Changing a minibinder one residue at a time against a Burkholderia surface-adhesin E family protein

The target is a surface-adhesin E family protein from Burkholderia.

Target sequence: MKIRQLRGAAACISLAAACNTFAANWVEIGRSSDGTATVLLDVTSVAFSGGHAKAWFLQDNMYSLDVPGTYVNTRYVSDKALVLFNCDQRTSAATQTVYYDDHRGNGKVVWSWSTPPATAAYSDIVPDTIGEAMLESVCAFRHKTKPARKSLGPSM

Starting minibinder sequence: QEFKSLEELAERVTSQFVGMRVLAFRAEKGGDYTPEEEAEFEARARKKYQEAAAEIRASLAAAGLDTLQAVRLKLPSVFQVMYWNSI

The predicted pose of the binder on its target:
């Protein structure tokens, strides 16, 4: 059995979007030195503005962990974080994190936090860490910010 | 169950990061370690995170951000970057 396009006339008229949106494209950029955490960059989320870079990252943990920095005894397995970078100063600031109870951002959201970007506290990047891999992966796009390179990944 | 002071929060987050490192140590070794080796690893990890947490507390205090409200707003962000810098 096959489904033909445009069968439901009423259903097709309101949802024919001309806007092309691309799904996230998660590319592994590093693993913790002990191999228990894998970090991926959504290459479609990389943006540069006002002397800063930003992007979404996914951290996928081998084990469930307590959500850090809170009194809430909530367990998570993966998280997605929005991170700002200053490529020249080699600093970063996390501005949002969403915690999930399953791998790769699956399952339900068990906790989240955000802070206004204007109040974000930037910290220096330590060499030879996941933090450096994250900085380098985003800042490498500074000379290759043309959309064609990023749009080639999901639809080529 | 909110934290009561910056020091209490920093200690709790430090303990969480140390626990994550110890769990990873055990997984990497696959059971091939002694209790003494684990304890030594834990002590080194705790010292590393405590030194970083103390520096963060000092920086927030110097900026006048030593209230619990300012900490609640900013500390998750700072500790997230600290964690990535440790792995």
């Amino acid at each position: 059995m096959k489904i033909r396009q445009l069968r439901g006339a009423a259903a097709c008229i309101s949802l024919a979007a001309a806007c092309n949106t691309f799904a996230a494209n998660w590319v592994e950029i590093g693993r913790s030195s002990d191999g228990t955490a894998t970090v991926l960059l959504d290459v479609t989320s990389v943006a540069f503005s006002g002397g800063h870079a930003k992007a979404w990252f996914l951290q996928d943990n081998m084990y469930s962990l307590d959500v850090p920095g809170t009194y809430v005894n909530t367990r998570y397995v993966s998280d997605k974080a929005l991170v700002l970078f200053n490529c020249d100063q080699r600093t970063s600031a996390a501005t949002q994190t969403v915690y999930y109870d399953d791998h790769r951002g699956n399952g339900k959201v068990v906790w989240s936090w955000s802070t206004p970007p204007a109040t974000a506290a930037y910290s220096d990047i330590v060499p030879d860490t996941i933090g450096e891999a994250m900085l380098e992966s985003v800042c490498a796009f500074r000379h290759k910010t043309k959309p064609a390179r990023k749009s080639l990944g999901p639809s080529m | 169950q909110e934290f009561k002071s910056l020091e209490e929060l920093a200690e709790r987050v430090t303990s969480q990061f140390v626990g994550m490192r110890v769990l990873a140590f055990r997984a990497e070794k696959g059971g091939d370690y002694t209790p003494e080796e684990e304890a030594e690893f834990e002590a080194r990890a705790r010292k590393k995170y405590q030194e970083a947490a103390a520096e963060i507390r000092a920086s927030l205090a110097a900026a006048g951000l030593d209230t619990l409200q300012a900490v609640r707003l900013k500390l998750p962000s700072v500790f997230q970057v600290m964690y990535w810098n440790s792995i």

Binding was never measured here, and every structure and outcome is a computed prediction.

The first trial makes the replacement Y83N in the binder's helix 3. The starting design has no reliable placement on the target, so the partners of Y83 are unknown. The variant is a poorer predicted binder, and the start remains the current lead. Its placement is uncertain too, leaving no contacts to explain the decline.

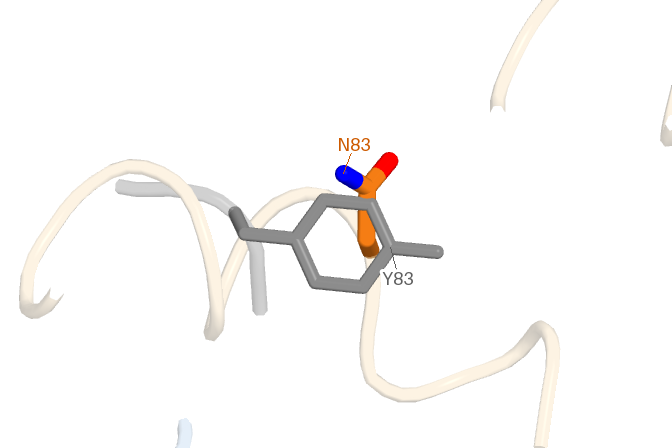
Y83N is shown with the old binder overlaid on the new pose, the old side chain gray and the new one orange; target residues, blue in other close-ups, are too distant to appear. The close-ups each come from a single predicted structure, whose polar contacts are dashed; some don't hold up in repeat predictions, and the text doesn't count them.

Trial 2, Q16M, exchanges a polar amide in helix 1, also without known partners, for a hydrophobic side chain. Predicted binding is essentially unchanged, and the binder still finds no definite position.

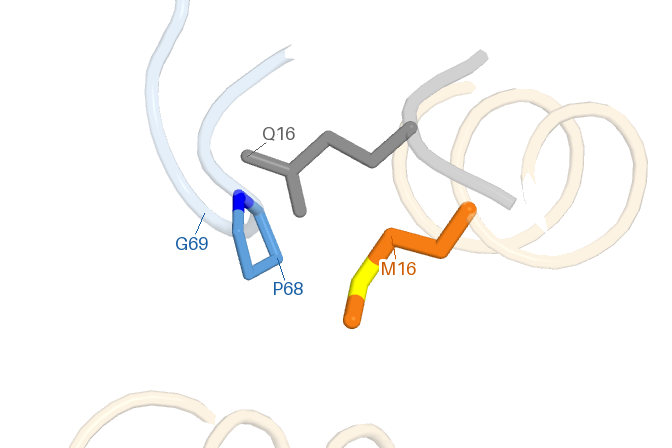
Q16M is shown near target P68 and G69, with the old binder overlaid on the new pose.

Trial 3, V81Y, puts a large aromatic ring in helix 3, where the valine's contacts cannot be assigned. The prediction stays about level. The pose remains unresolved, and valine is kept.

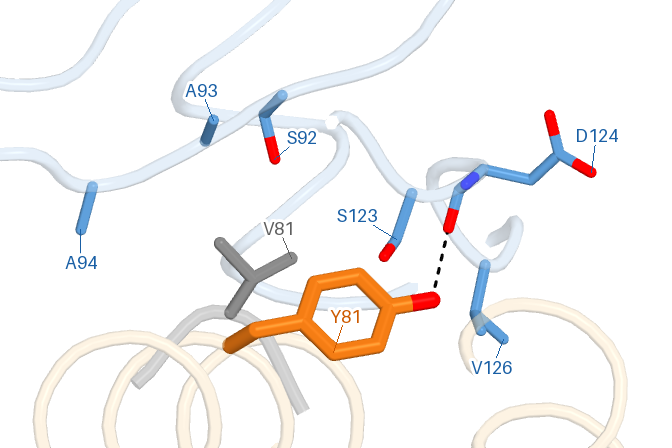
V81Y is shown with target S92, A93, A94, S123, D124 and V126.

Trial 4, R12K, swaps one positive side chain for another in helix 1, again with no known partners for the old residue. This is a far better predicted binder and becomes the current lead. The binder now takes a defined pose, with K12 hydrogen bonding to target N73. Lysine's small charged tip may fit beside this target loop better than arginine's broad guanidinium group, although that bond alone hardly explains so large a gain.

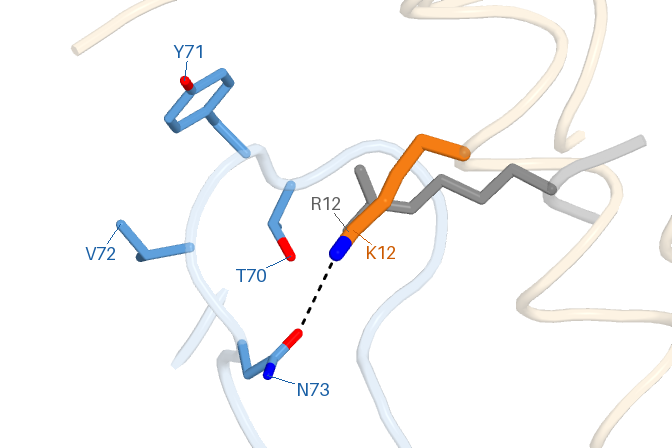
R12K is shown with target T70, Y71, V72 and N73.

Trial 5, A24S, adds a hydroxyl to a helix 1 alanine that rests against target D34. The modelled interface deteriorates sharply. S24 lies against target T36 instead, while binder Q80 and W84 reach target A94 and binder N85 hydrogen bonds to the backbone of target V126. These added contacts do not explain the loss, though serine's weaker preference for helices might contribute.

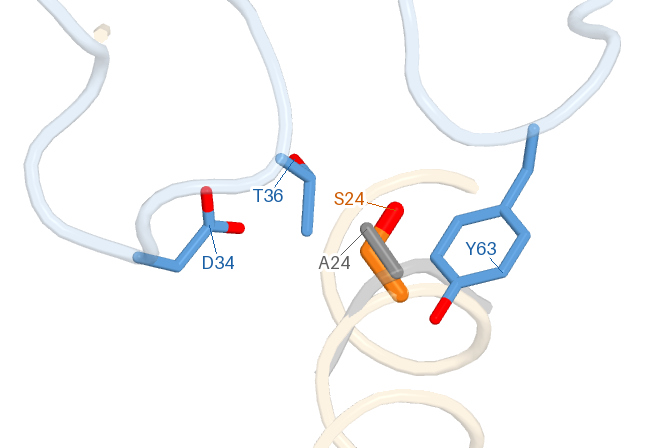
A24S is shown with target D34, T36 and Y63, with the old binder overlaid on the new pose.

Trial 6, F3E, puts an acid in the binder's N-terminal loop, where phenylalanine lies across target G69, T70 and Y71. The replacement is expected to reduce affinity greatly. E3 has no lasting partner, although binder K12 now leans on target T70 and Y71, and binder Q80 on target A94. A charged side chain that prefers water probably cannot cover this loop as a flat, nonpolar ring does.

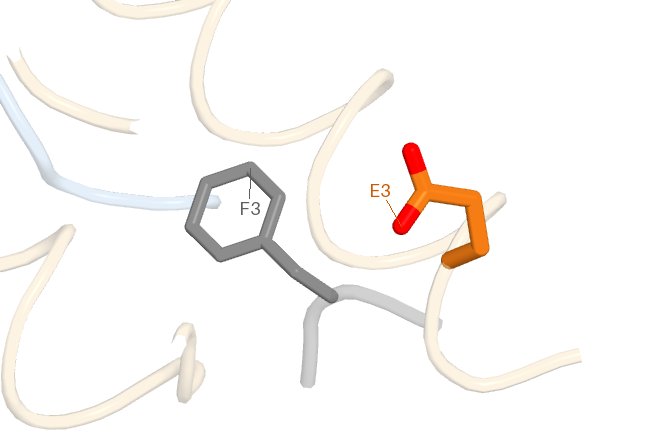
F3E is shown with the old binder overlaid on the new pose and no target residue near enough to draw.

Trial 7 is K74R, at a helix 3 lysine that hydrogen bonds to the backbone of target T119. The modelled interface improves, and R74 joins K12 in the current lead. Arginine keeps the bond and also lies against target A121. Elsewhere, binder K12 and N85 gain hydrogen bonds to the backbones of target Y71 and V126, respectively. The benefit could be local or could reflect a small resettling of the whole binder.

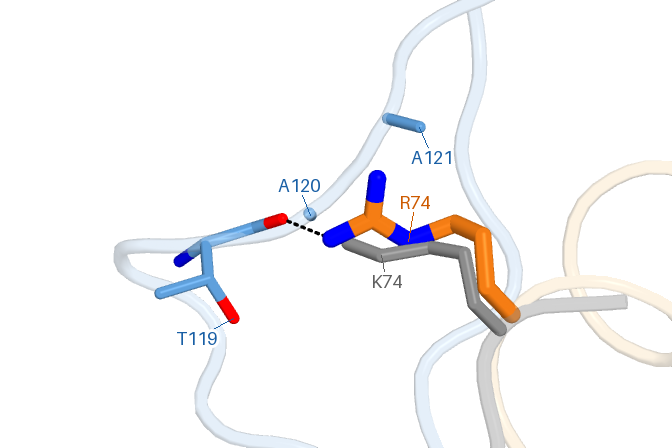
K74R is shown with target T119, A120 and A121.

Trial 8, V13T, alters a helix 1 valine that only grazes target P68 and G69. The result is a much poorer predicted binder. T13 still brushes G69, so the contacts explain little. Threonine resembles valine in shape but is more polar, which suggests that hydrophobic character matters here, perhaps for the binder's own packing.

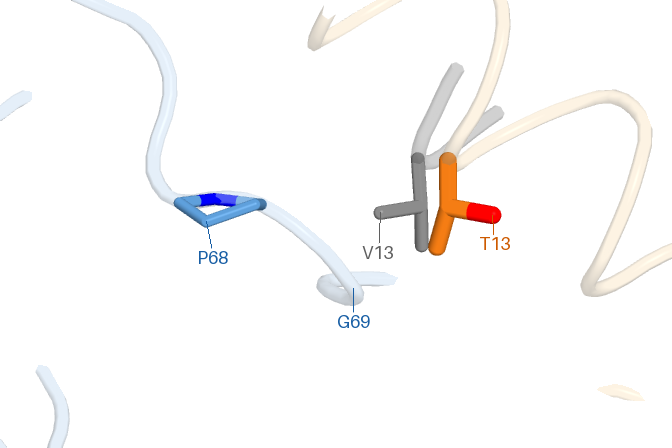
V13T is shown beside target P68 and G69.

Trial 9, F3V, tries a smaller hydrophobic residue in place of the ring covering target G69, T70 and Y71. A large reduction in affinity is expected. V3 reaches only Y71, which binder K12 now also leans on, and binder Q16 loses its packing against target D66. Taken with F3E, this suggests that the site needs a broad ring and that being nonpolar is not enough.

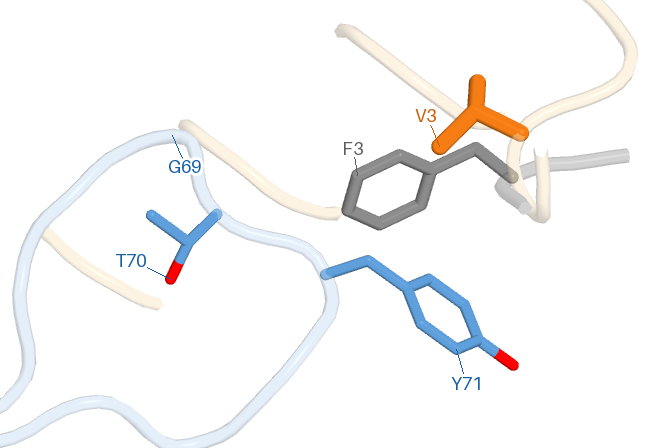
F3V is shown with target G69, T70 and Y71.

Trial 10, P76L, replaces a helix 3 proline nestled against target P68 and W113. It is expected to enhance affinity, and L76 is carried into the current lead. Leucine keeps the same partners. Binder L73 and Q80 gain packing against target T115 and A94, respectively, while binder Q16 comes away from target D66. Leucine restores the backbone NH that proline lacks, so it may steady the helix while still suiting these nonpolar target rings.

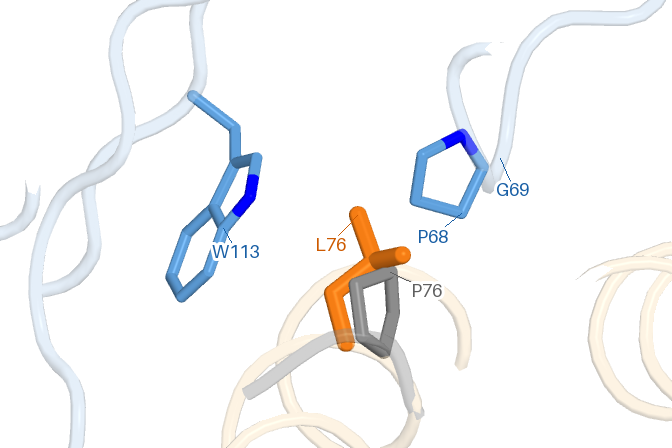
P76L is shown with target P68, G69 and W113.

Trial 11, L73E, introduces a charge at a helix 3 leucine that sits against target W113 and T115. Predicted binding hardly moves, and leucine stays. E73 keeps T115 but loses W113, and binder K12 gains a hydrogen bond to the backbone of target T70. Either that bond compensates or this leucine's contact with W113 matters little.

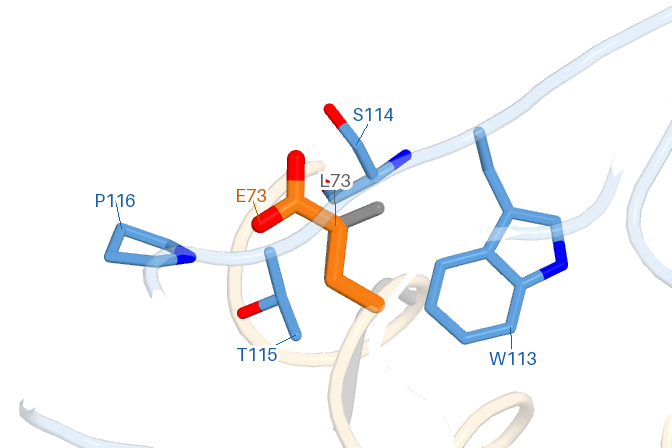
L73E is shown with target W113, S114, T115 and P116.

Trial 12, V13R, places a long, charged side chain where valine just brushes target G69. The modelled interface deteriorates badly. R13 presses against target P68 and G69 and hydrogen bonds to their backbones. However, binder F3 loses target T70, binder Q16 loses its bond to the backbone of target G69, and binder I87 loses its backbone bond with target S33. Arginine seems to make its contacts at the expense of existing ones. As with threonine, the result points to a need for a compact, nonpolar residue.

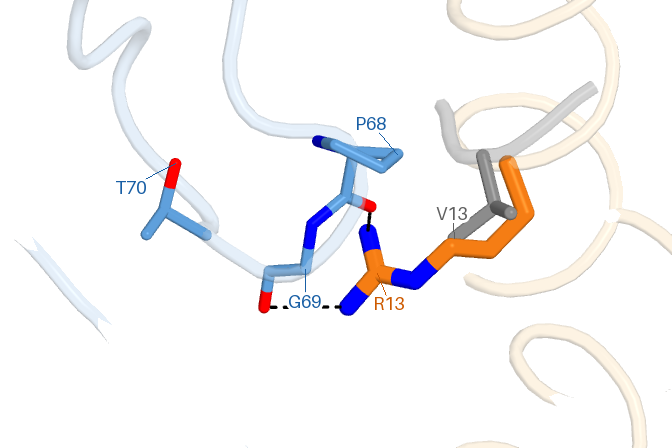
V13R is shown with target P68, G69 and T70.

Trial 13, R74D, reverses the charge of the arginine that bonds to the backbone of target T119 and rests on target A121. Expected affinity is about the same, and the current lead keeps arginine. D74 makes no persistent target contact, and binder Q1 slips off target Y71. The arginine's contacts therefore look dispensable, which casts doubt on them as the reason K74R helps.

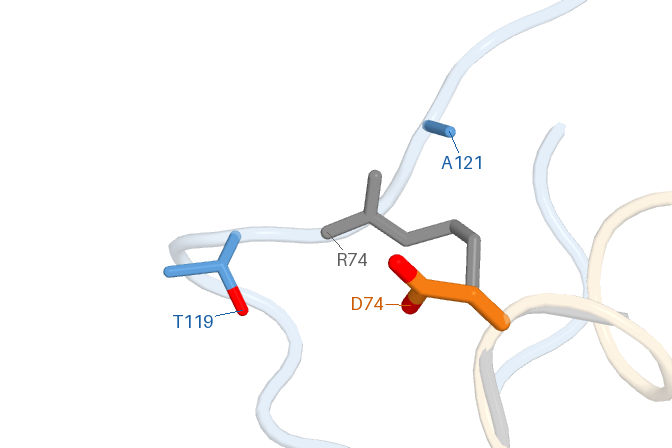
R74D is shown with target T119 and A121.

Trial 14, E2L, puts a hydrophobic side chain in the N-terminal loop, where glutamate only skims target Y71. The modelled interface neither improves nor deteriorates appreciably, so E2 remains. Leucine's contact with Y71 is just as faint, suggesting that this position is too peripheral for the change to matter.

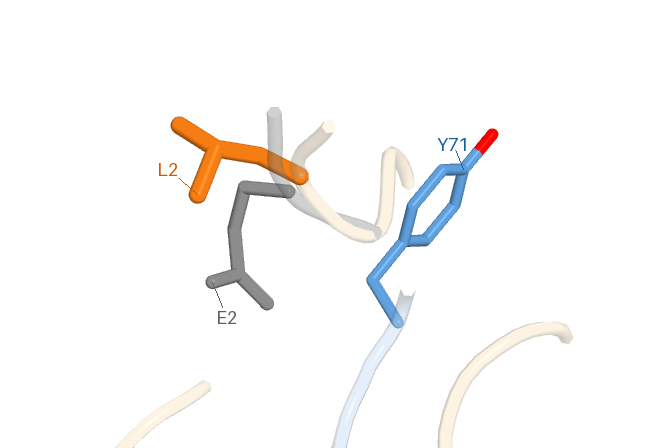
E2L is shown beside target Y71.

Trial 15, A24Y, enlarges an alanine that, in the current lead, is only in light contact with target D34. The variant is a comparable predicted binder and is not adopted. Y24 hydrogen bonds to target S33 and lies against D34, but binder E28 loses its packing on D34 and binder I87 its backbone bond with S33. The gains and losses may cancel. Since tyrosine is tolerated, added bulk is unlikely to explain the drop with serine.

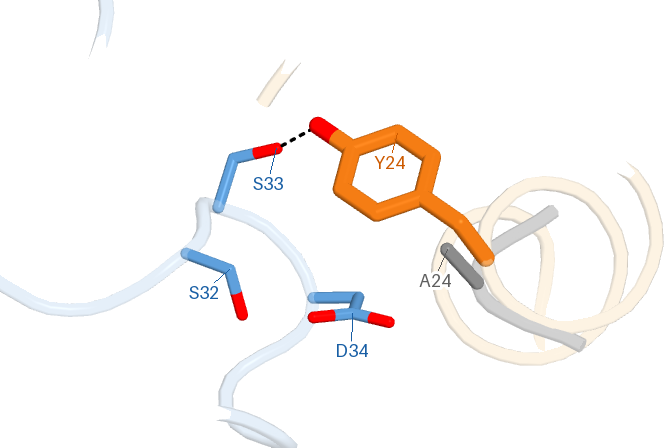
A24Y is shown with target S32, S33 and D34.

Trial 16, L23K, puts a positive charge in helix 1, where leucine grazes target L65. No real change in affinity is expected, and leucine is retained. K23 comes near the similarly charged target R75, but surrounding water and flexible side chains may soften the repulsion.

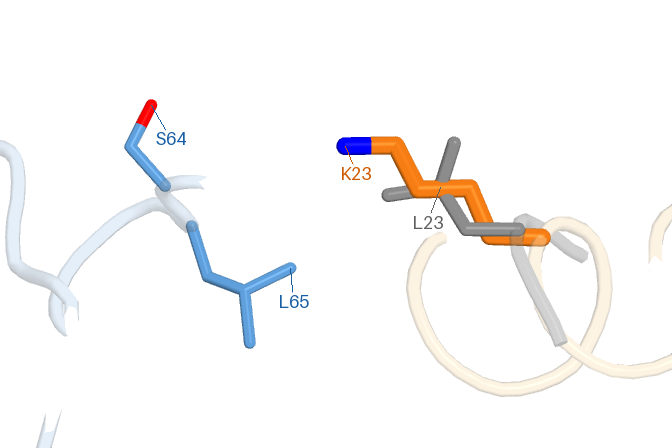
L23K is shown with target S64 and L65.

The best design overall carries R12K, K74R and P76L. It is a far better predicted binder than the start, and its interface is modelled with confidence.

Final sequence: QEFKSLEELAEKVTSQFVGMRVLAFRAEKGGDYTPEEEAEFEARARKKYQEAAAEIRASLAAAGLDTLQAVRLRLLSVFQVMYWNSI

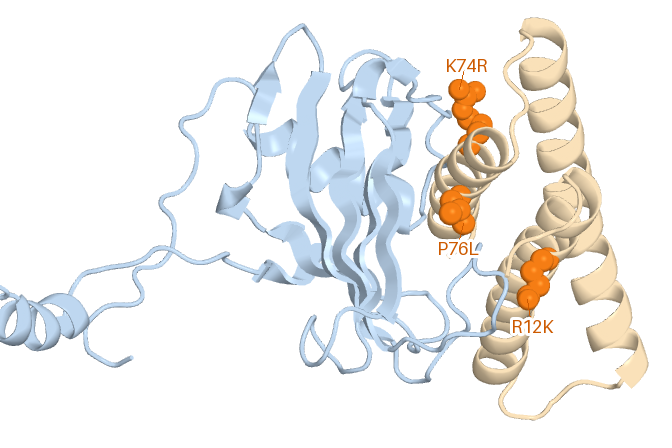
The final complex is shown with the target pale blue, the binder pale orange and the side chains from R12K, K74R and P76L as orange spheres.

The predictions favor a binder that fits closely around the target loop from L65 to N73. That calls for a broad aromatic ring at binder position 3, lysine rather than arginine at 12, and a compact hydrophobic residue at 13. Binder Q16 and R72 add hydrogen bonds to the loop's backbone, while binder F17 and M20 cover target P68 and L65, respectively. At binder position 76, helix-friendly leucine is preferred to proline against target P68 and W113.

Further along, binder W84 hydrogen bonds to target Q59 and sits among the hydrophobic target residues A81, V83, A94, I130 and M134. Binder S77, N85 and I87 bond to the target backbone. No trial varies these positions, so their importance is inferred from the structure alone.

Binder positions 2, 23, 73 and 74 tolerate changes in charge. The predictions disfavor losing the ring at 3, polar or charged residues at 13, serine at 24 and, on the less certain evidence of the starting design, asparagine at 83.